# Shaping a minibinder for a MazG nucleotide pyrophosphohydrolase

A single tryptophan sits among the many charged residues of this site on MazG nucleotide pyrophosphohydrolase from the Parcubacteria group. The binder is a 66-residue helical miniprotein.

Target sequence: MEEKTKNALIWIVDILNKHQIPFQISGGFAAKMHGSPRPLNDIDIDIPQDQFSKITSEVKKYITYAPGYFKDKKWNLYIMTLNYHGQEIDIGSADVKIYDNASQTWLPFATNFEKSVWKEVAGIKVPVMPKEELIFYKKFLDGEHQKVDIEALS

Starting binder: QDPERARIRAMRALQARRDEFSDDEFEELEDMIDDISNAGNAEALDEFERALLAGATFDEIRRAFQ

Predicted starting complex, target first:
Amino acid sequence: MEEKTKNALIWIVDILNKHQIPFQISGGFAAKMHGSPRPLNDIDIDIPQDQFSKITSEVKKYITYAPGYFKDKKWNLYIMTLNYHGQEIDIGSADVKIYDNASQTWLPFATNFEKSVWKEVAGIKVPVMPKEELIFYKKFLDGEHQKVDIEALS
Amino acid sequence: QDPERARIRAMRALQARRDEFSDDEFEELEDMIDDISNAGNAEALDEFERALLAGATFDEIRRAFQ
Repeated sequence: MEEKTKNALIWIVDILNKHQIPFQISGGFAAKMHGSPRPLNDIDIDIPQDQFSKITSEVKKYITYAPGYFKDKKWNLYIMTLNYHGQEIDIGSADVKIYDNASQTWLPFATNFEKSVWKEVAGIKVPVMPKEELIFYKKFLDGEHQKVDIEALS
Repeated sequence: QDPERARIRAMRALQARRDEFSDDEFEELEDMIDDISNAGNAEALDEFERALLAGATFDEIRRAFQ
């Protein structure tokens, strides 16, 4: 893990813990923590949507995409993006929806904070999305990177 | 970098400029982002985002990423 990634993770986790905000490492970062071989350093974190306002002013200097709803043909979520000294951090709401092409419907994927798998990363303990949940939602996403993650986690 | 996160950032940059593109142009840019993402090319998605943030025209983007 690059030094900038470690520093950014420690920084954001300290902020979340200070405010007692429930969170979970998600996305490709969680897949890497479960052994996915993809070389990535993007930090992906889920928090409840009503907690964004607790940290927005504190992290304001590092915001590259302001907190707000994002919807395209695949994703529907509340998200902000930070860049902390060259490290991207995506903070997303715990109630995302993903479009399922097969059923032509939006499917809810609520983050289950009580099912977190605790891992030691960068010398700190962090809650990580279970690999079964990662496999499940990644099956609705496209691209070779999703296939690699599903294979590694299976 | 994670291609899925790079895709989201590129899409956010595109949507921020929605009014600058016709419906056909916007759809083509969306399709280009999705094609790059499906190939797993996070670096190209980051370049696509940077071009959008820099104000590149539809023709400039199509020429660079087609």

All structures, and all verdicts on binding, are computed rather than measured. Each variant is compared with the parent sequence, the best design so far. Replaced residues are the binder's, and the partners they contact are the target's.

## 1. S37H

Q: S37, in helix 2, only grazes G143 and H145. What does S37H do?

A: It gives a predicted gain and enters the parent sequence. The histidine rests against H145 and hydrogen-bonds to it, which may add grip in this background.

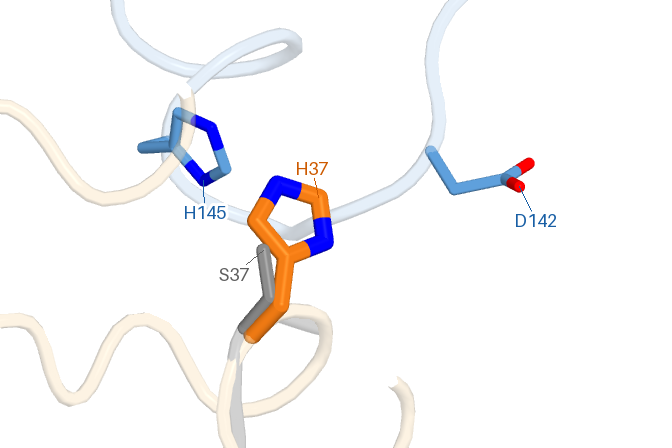
S37H near target D142 and H145, with the old side chain gray, the new one orange and target residues blue. These views use one predicted model apiece and draw its polar contacts as dashes; the description keeps to bonds found in a majority of the models.

## 2. E4D+N38K

Q: E4, in helix 1, lies against W75 and hydrogen-bonds to it and Q146. N38, in helix 2, skims D142 through E144. How does E4D+N38K fare?

A: It outperforms in silico, and both replacements carry forward. D4 forms a salt bridge with K138 and hydrogen bonds with H145 and Q146. K38 leans on D142, with a backbone hydrogen bond to E144. The shorter acid seems to suit its polar neighbors, though either replacement could contribute.

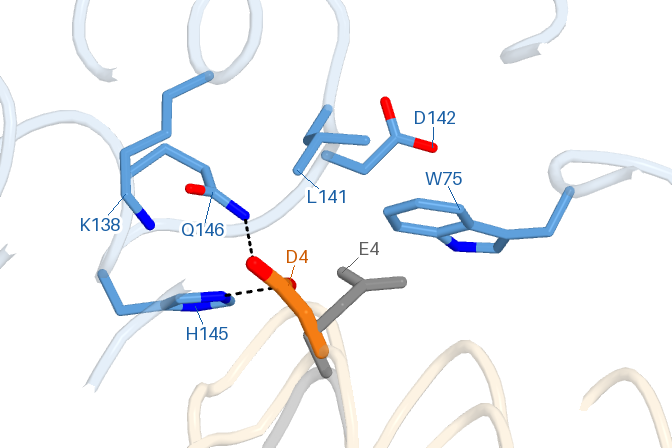
E4D with target W75, K138, H145 and Q146.

## 3. A13S+E47A

Q: A13, in helix 1, brushes Y65, while E47, in helix 3, has no lasting partner. What follows from A13S+E47A?

A: The variant is predicted to bind worse. Neither new residue holds a contact, while binder R9 loses Y65 and binder R12 loses A66. The contacts do not reveal why.

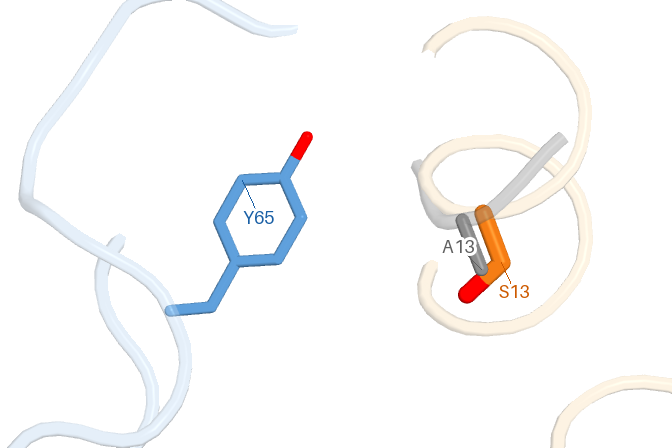
A13S beside target Y65.

## 4. R12E

Q: R12, in helix 1, lies along Y65, F70 and I79 and hydrogen-bonds to the A66 backbone. Can R12E serve there?

A: The result is a large predicted loss. Glutamate keeps Y65 and F70 but loses I79 and A66. It is shorter, cannot donate that hydrogen bond, and brings negative charge to an acid-rich site, all plausible costs.

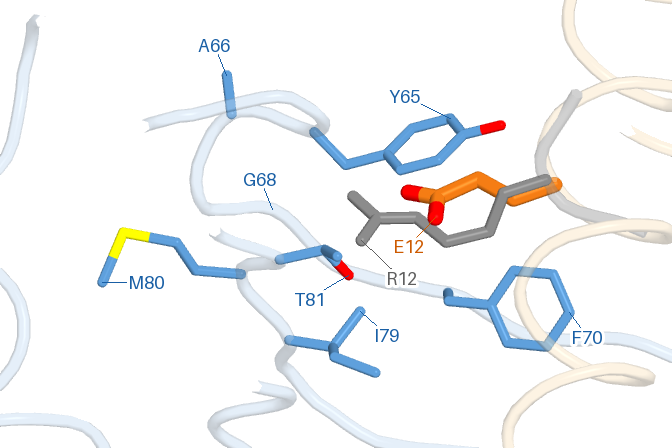
R12E with target Y65, A66, F70 and I79.

## 5. D4E+H37A

Q: D4 engages K138, H145 and Q146, and H37 rests on D142 and H145. What about D4E+H37A?

A: This pair is computed to be strongly unfavorable. E4 trades its three partners for W75 and L141, and A37 scarcely reaches the target. Both withdraw from H145, so the damage may be shared.

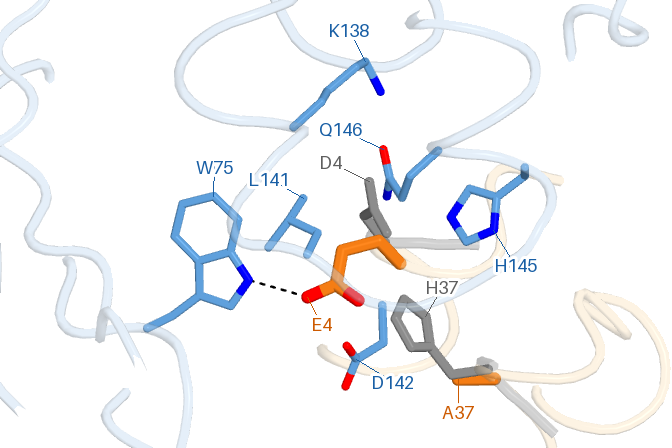
D4E+H37A with target W75, K138, D142, H145 and Q146.

## 6. D2N+P3D

Q: D2, in the opening loop, hydrogen-bonds to the G28 backbone and, through its own backbone, to D42, but sits near the like-charged D44. P3, in helix 1, rests on H145. How does D2N+P3D compare?

A: It underperforms badly in silico. N2 loses both hydrogen bonds, D3 now sits near D44, and binder D4 loses K138. The binder's N-terminus appears dislodged.

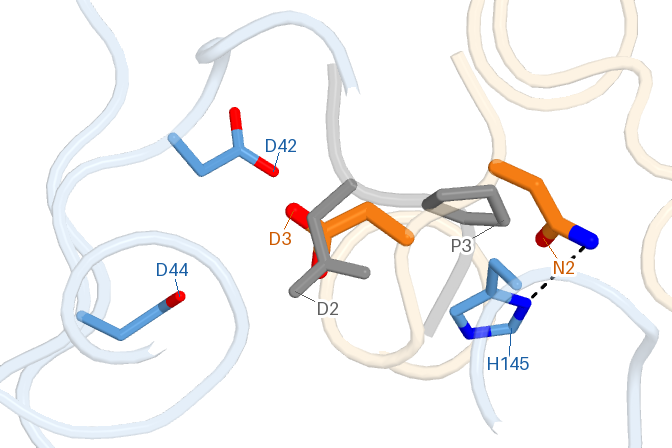
D2N+P3D near target D42, D44 and H145, with the old binder laid onto the new pose.

## 7. G40A

Q: G40, in a binder loop, has only glancing contact with H145. Does G40A matter?

A: Predicted binding is essentially unchanged, so glycine stays. The added methyl settles against H145, a contact apparently too small to count.

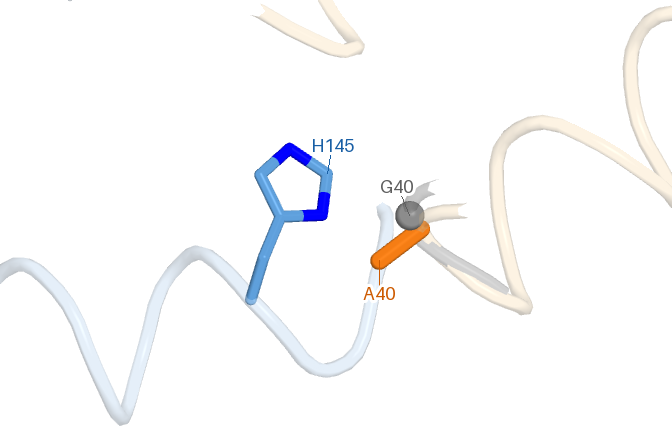
G40A beside target H145.

## 8. I8L

Q: I8, in helix 1, nestles against the rings of F70 and W75. What happens with I8L?

A: The computed effect is neutral, and isoleucine stays. Leucine covers the same rings, suggesting that this patch accepts either branching pattern.

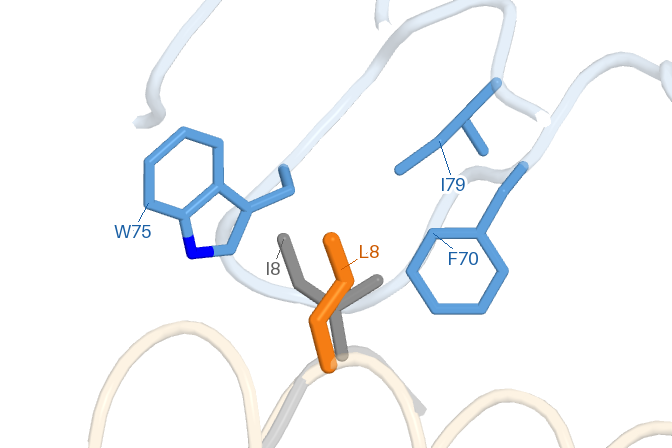
I8L with target F70, W75 and I79.

## 9. P3D

Q: P3 sits against H145 at the start of helix 1. What does P3D do alone?

A: It is expected to hurt greatly. D3 gains a salt bridge with target R38 and a hydrogen bond with H145, but binder Q1 and D2 lose their hydrogen bonds to P39, G28 and D42. Proline's rigid ring probably positions the residues before it.

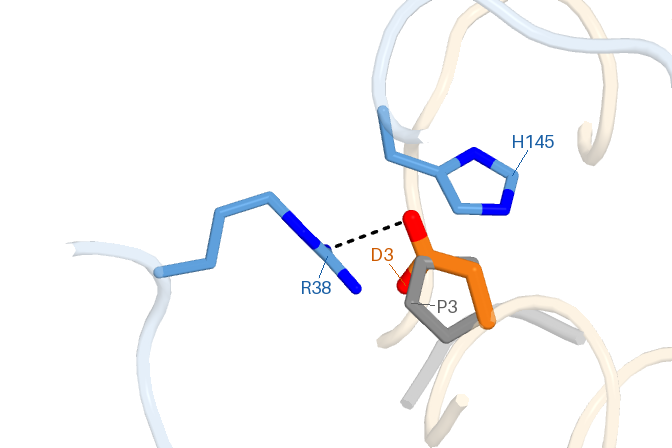
P3D with target R38 and H145.

## 10. P3L+D4E

Q: P3 contacts H145, and D4 links K138, H145 and Q146. How does P3L+D4E perform?

A: It is predicted to bind far worse. No reliable arrangement of the complex emerges, so contacts cannot explain the result or divide the blame.

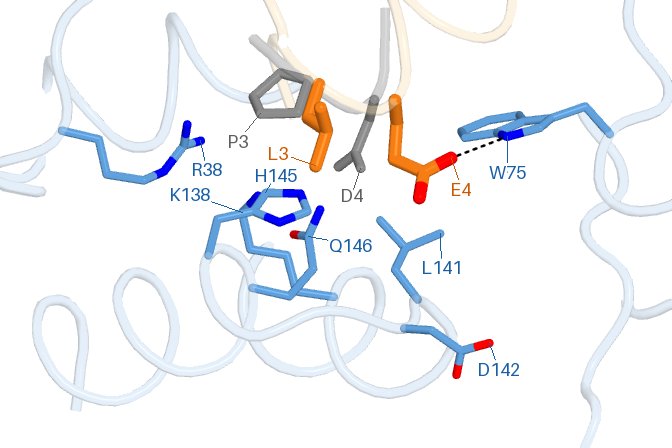
P3L+D4E with target R38, W75, K138, H145 and Q146.

## 11. R12Q+Q15K

Q: R12 spans Y65, A66, F70 and I79. Q15, also in helix 1, touches F70 and hydrogen-bonds to the K71 backbone. What comes of R12Q+Q15K?

A: A predicted loss follows. K15 preserves both contacts, whereas Q12 gives up I79 and A66, and binder D4 loses K138. Position 12 is the likelier cause, although it is not isolated here.

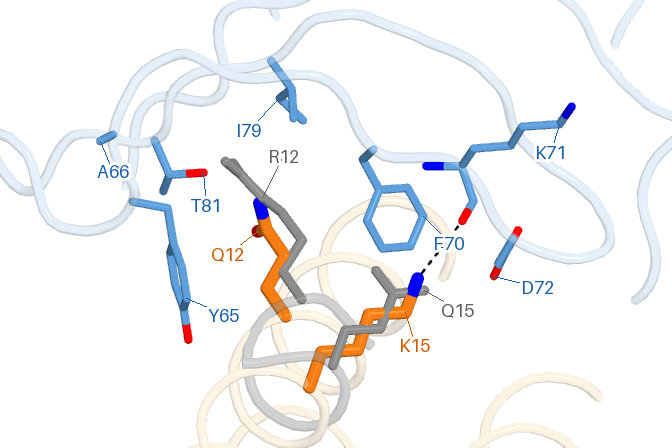
R12Q+Q15K with target Y65, A66, F70, K71 and I79.

## 12. H37S

Q: H37 now lies against D142 and H145. What if H37S restores the serine?

A: The two are about level in silico, and histidine stays. S37 only brushes G143 and H145, and binder D4 loses its K138 bridge while touching W75. Histidine's earlier advantage may depend on the background, since its hydrogen bond to H145 disappeared with E4D+N38K.

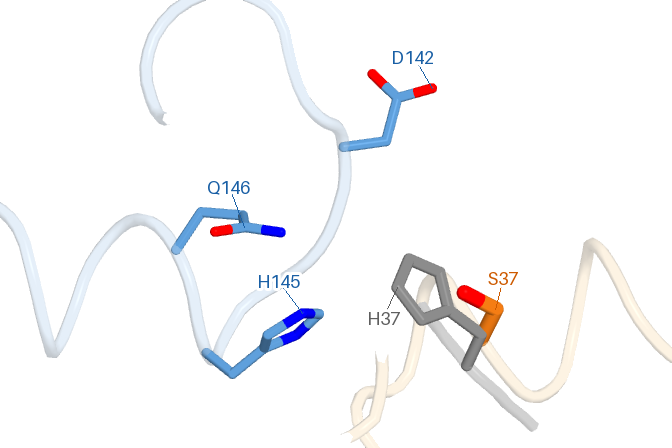
H37S with target D142, H145 and Q146.

## 13. D4E

Q: D4 pairs with K138 and hydrogen-bonds to H145 and Q146. What does one extra methylene, D4E, change?

A: Lengthening the acid is computed to be unfavorable. E4 keeps Q146 but turns to W75 and L141, abandoning K138 and H145. Aspartate's length probably fits the polar cluster as a whole, since H37S loses the K138 bridge without a clear cost.

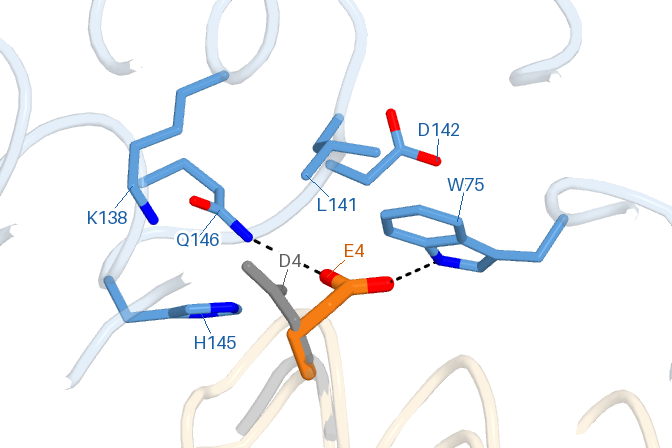
D4E with target W75, K138, L141, H145 and Q146.

## 14. R12F+E49A

Q: R12 reaches Y65, A66, F70 and I79, while E49, in helix 3, lies against Y65 and hydrogen-bonds to it. How does R12F+E49A do?

A: The combination is expected to hurt. F12 meets Y65 and F70 but misses I79 and A66, and A49 nearly lets go of Y65. An aromatic ring may be a poor substitute for arginine, but either replacement could be responsible.

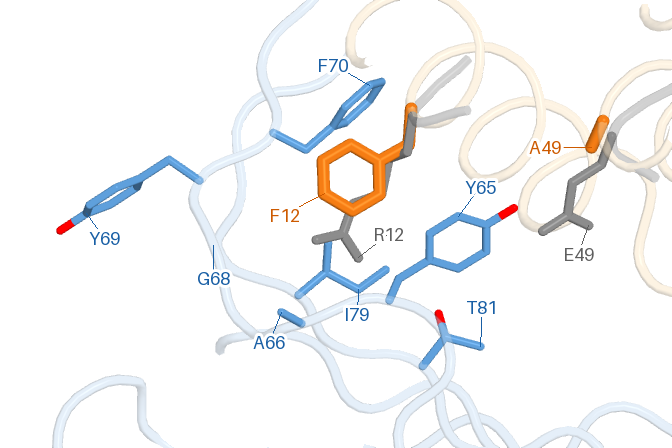
R12F+E49A with target Y65, A66, F70 and I79.

## 15. D2N+A6N

Q: D2 hydrogen-bonds to G28 and D42, close to D44. A6, in helix 1, has no regular partner. What is the effect of D2N+A6N?

A: The predicted loss is large. N2 keeps D42 and hydrogen-bonds to D44 but leaves G28, while N6 contacts nothing steadily. Binder Q1 and D4 lose P39 and K138. The G28 contact may outweigh any relief from repulsion, though asparagine could also weaken the helix at position 6.

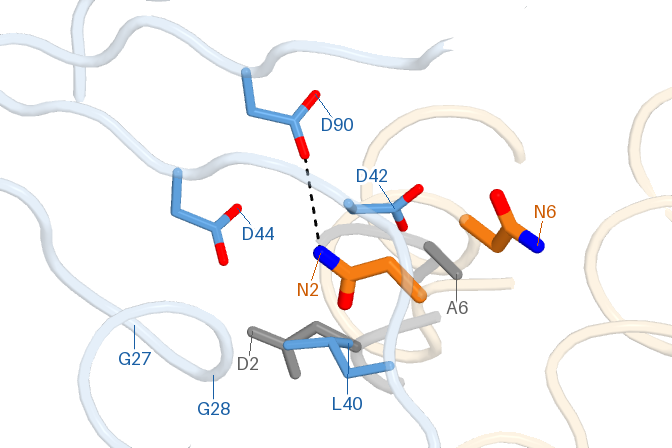
D2N+A6N with target G28, L40, D42 and D44.

## 16. D2R+L53Y

Q: D2 sits against G28, near the acids D42 and D44, and L53, in helix 3, grazes Y65. Where does D2R+L53Y lead?

A: This variant is predicted to bind much worse. The binder shifts, R2 finds no stable partner, and Y53 still only grazes Y65. Despite its complementary charge, arginine may be too bulky here, although it is not tested alone.

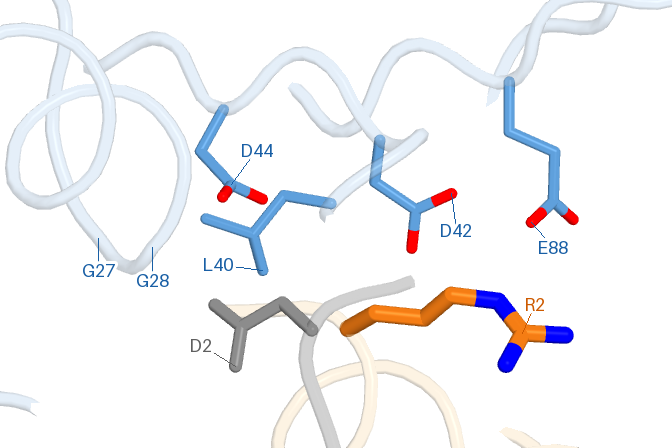
D2R with target G28, D42, D44 and E88.

## 17. R9M

Q: R9, in helix 1, forms salt bridges with D42, E88 and D90, lies against Y65 and has a backbone hydrogen bond to it. How does R9M compare?

A: Computed binding holds about steady, and arginine stays. M9 only skims T81 and D90, but binder R5 picks up bridges to D42 and E88, which may compensate.

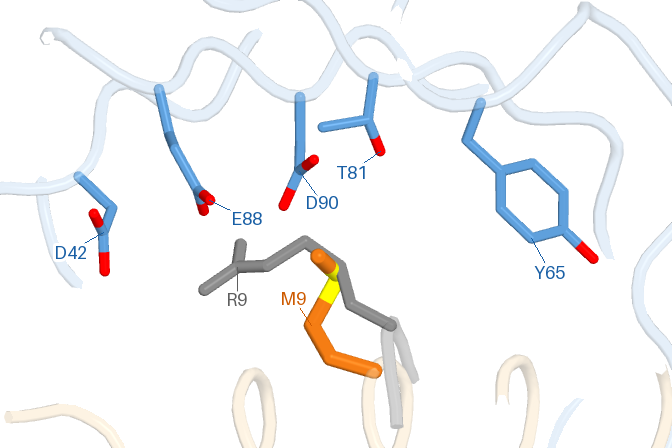
R9M with target D42, Y65, E88 and D90.

## 18. R9H+L53F

Q: R9 engages Y65 and three acids, while L53 is just within reach of Y65. What does R9H+L53F bring?

A: There is no clear predicted change, so neither replacement is kept. H9 retains Y65 and hydrogen-bonds to D90, and F53 rests against Y65. The salt bridges at position 9 again appear dispensable.

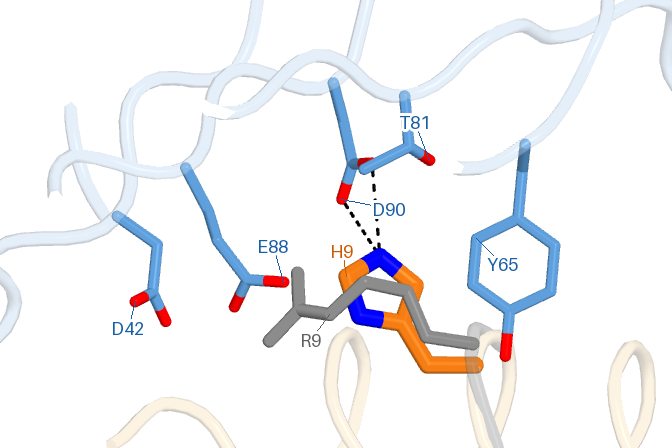
R9H with target D42, Y65, E88 and D90.

## What this target wants

The best design is variant 2, carrying E4D+S37H+N38K, with a large predicted gain over the start and a confidently modelled interface.

Final binder: QDPDRARIRAMRALQARRDEFSDDEFEELEDMIDDIHKAGNAEALDEFERALLAGATFDEIRRAFQ

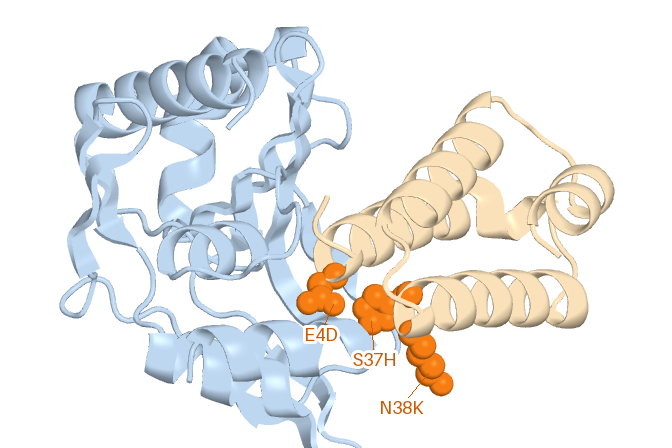
The final complex, with the target pale blue, the binder pale orange and side chains that differ from the start as orange spheres.

The predictions favor a closely fitted binder N-terminus: aspartate at 2 against target G28, proline at 3 against H145, and aspartate at 4 among K138, H145 and Q146. The case for D2 rests only on paired replacements.

Further along helix 1, they favor arginine at 12, reaching across target Y65, F70 and I79, and accept isoleucine or leucine at 8 against F70 and W75. Binder R5 and R9 face the target's acids, but position 9 also tolerates methionine, or histidine alongside L53F. In helix 2, H37 and K38 contact the target's D142 to H145 loop and helix edge, although serine at 37 does about as well in this background.

The modelled results argue against an acid at binder position 3 or 12, a longer acid at 4, and new contacts gained by loosening the N-terminus.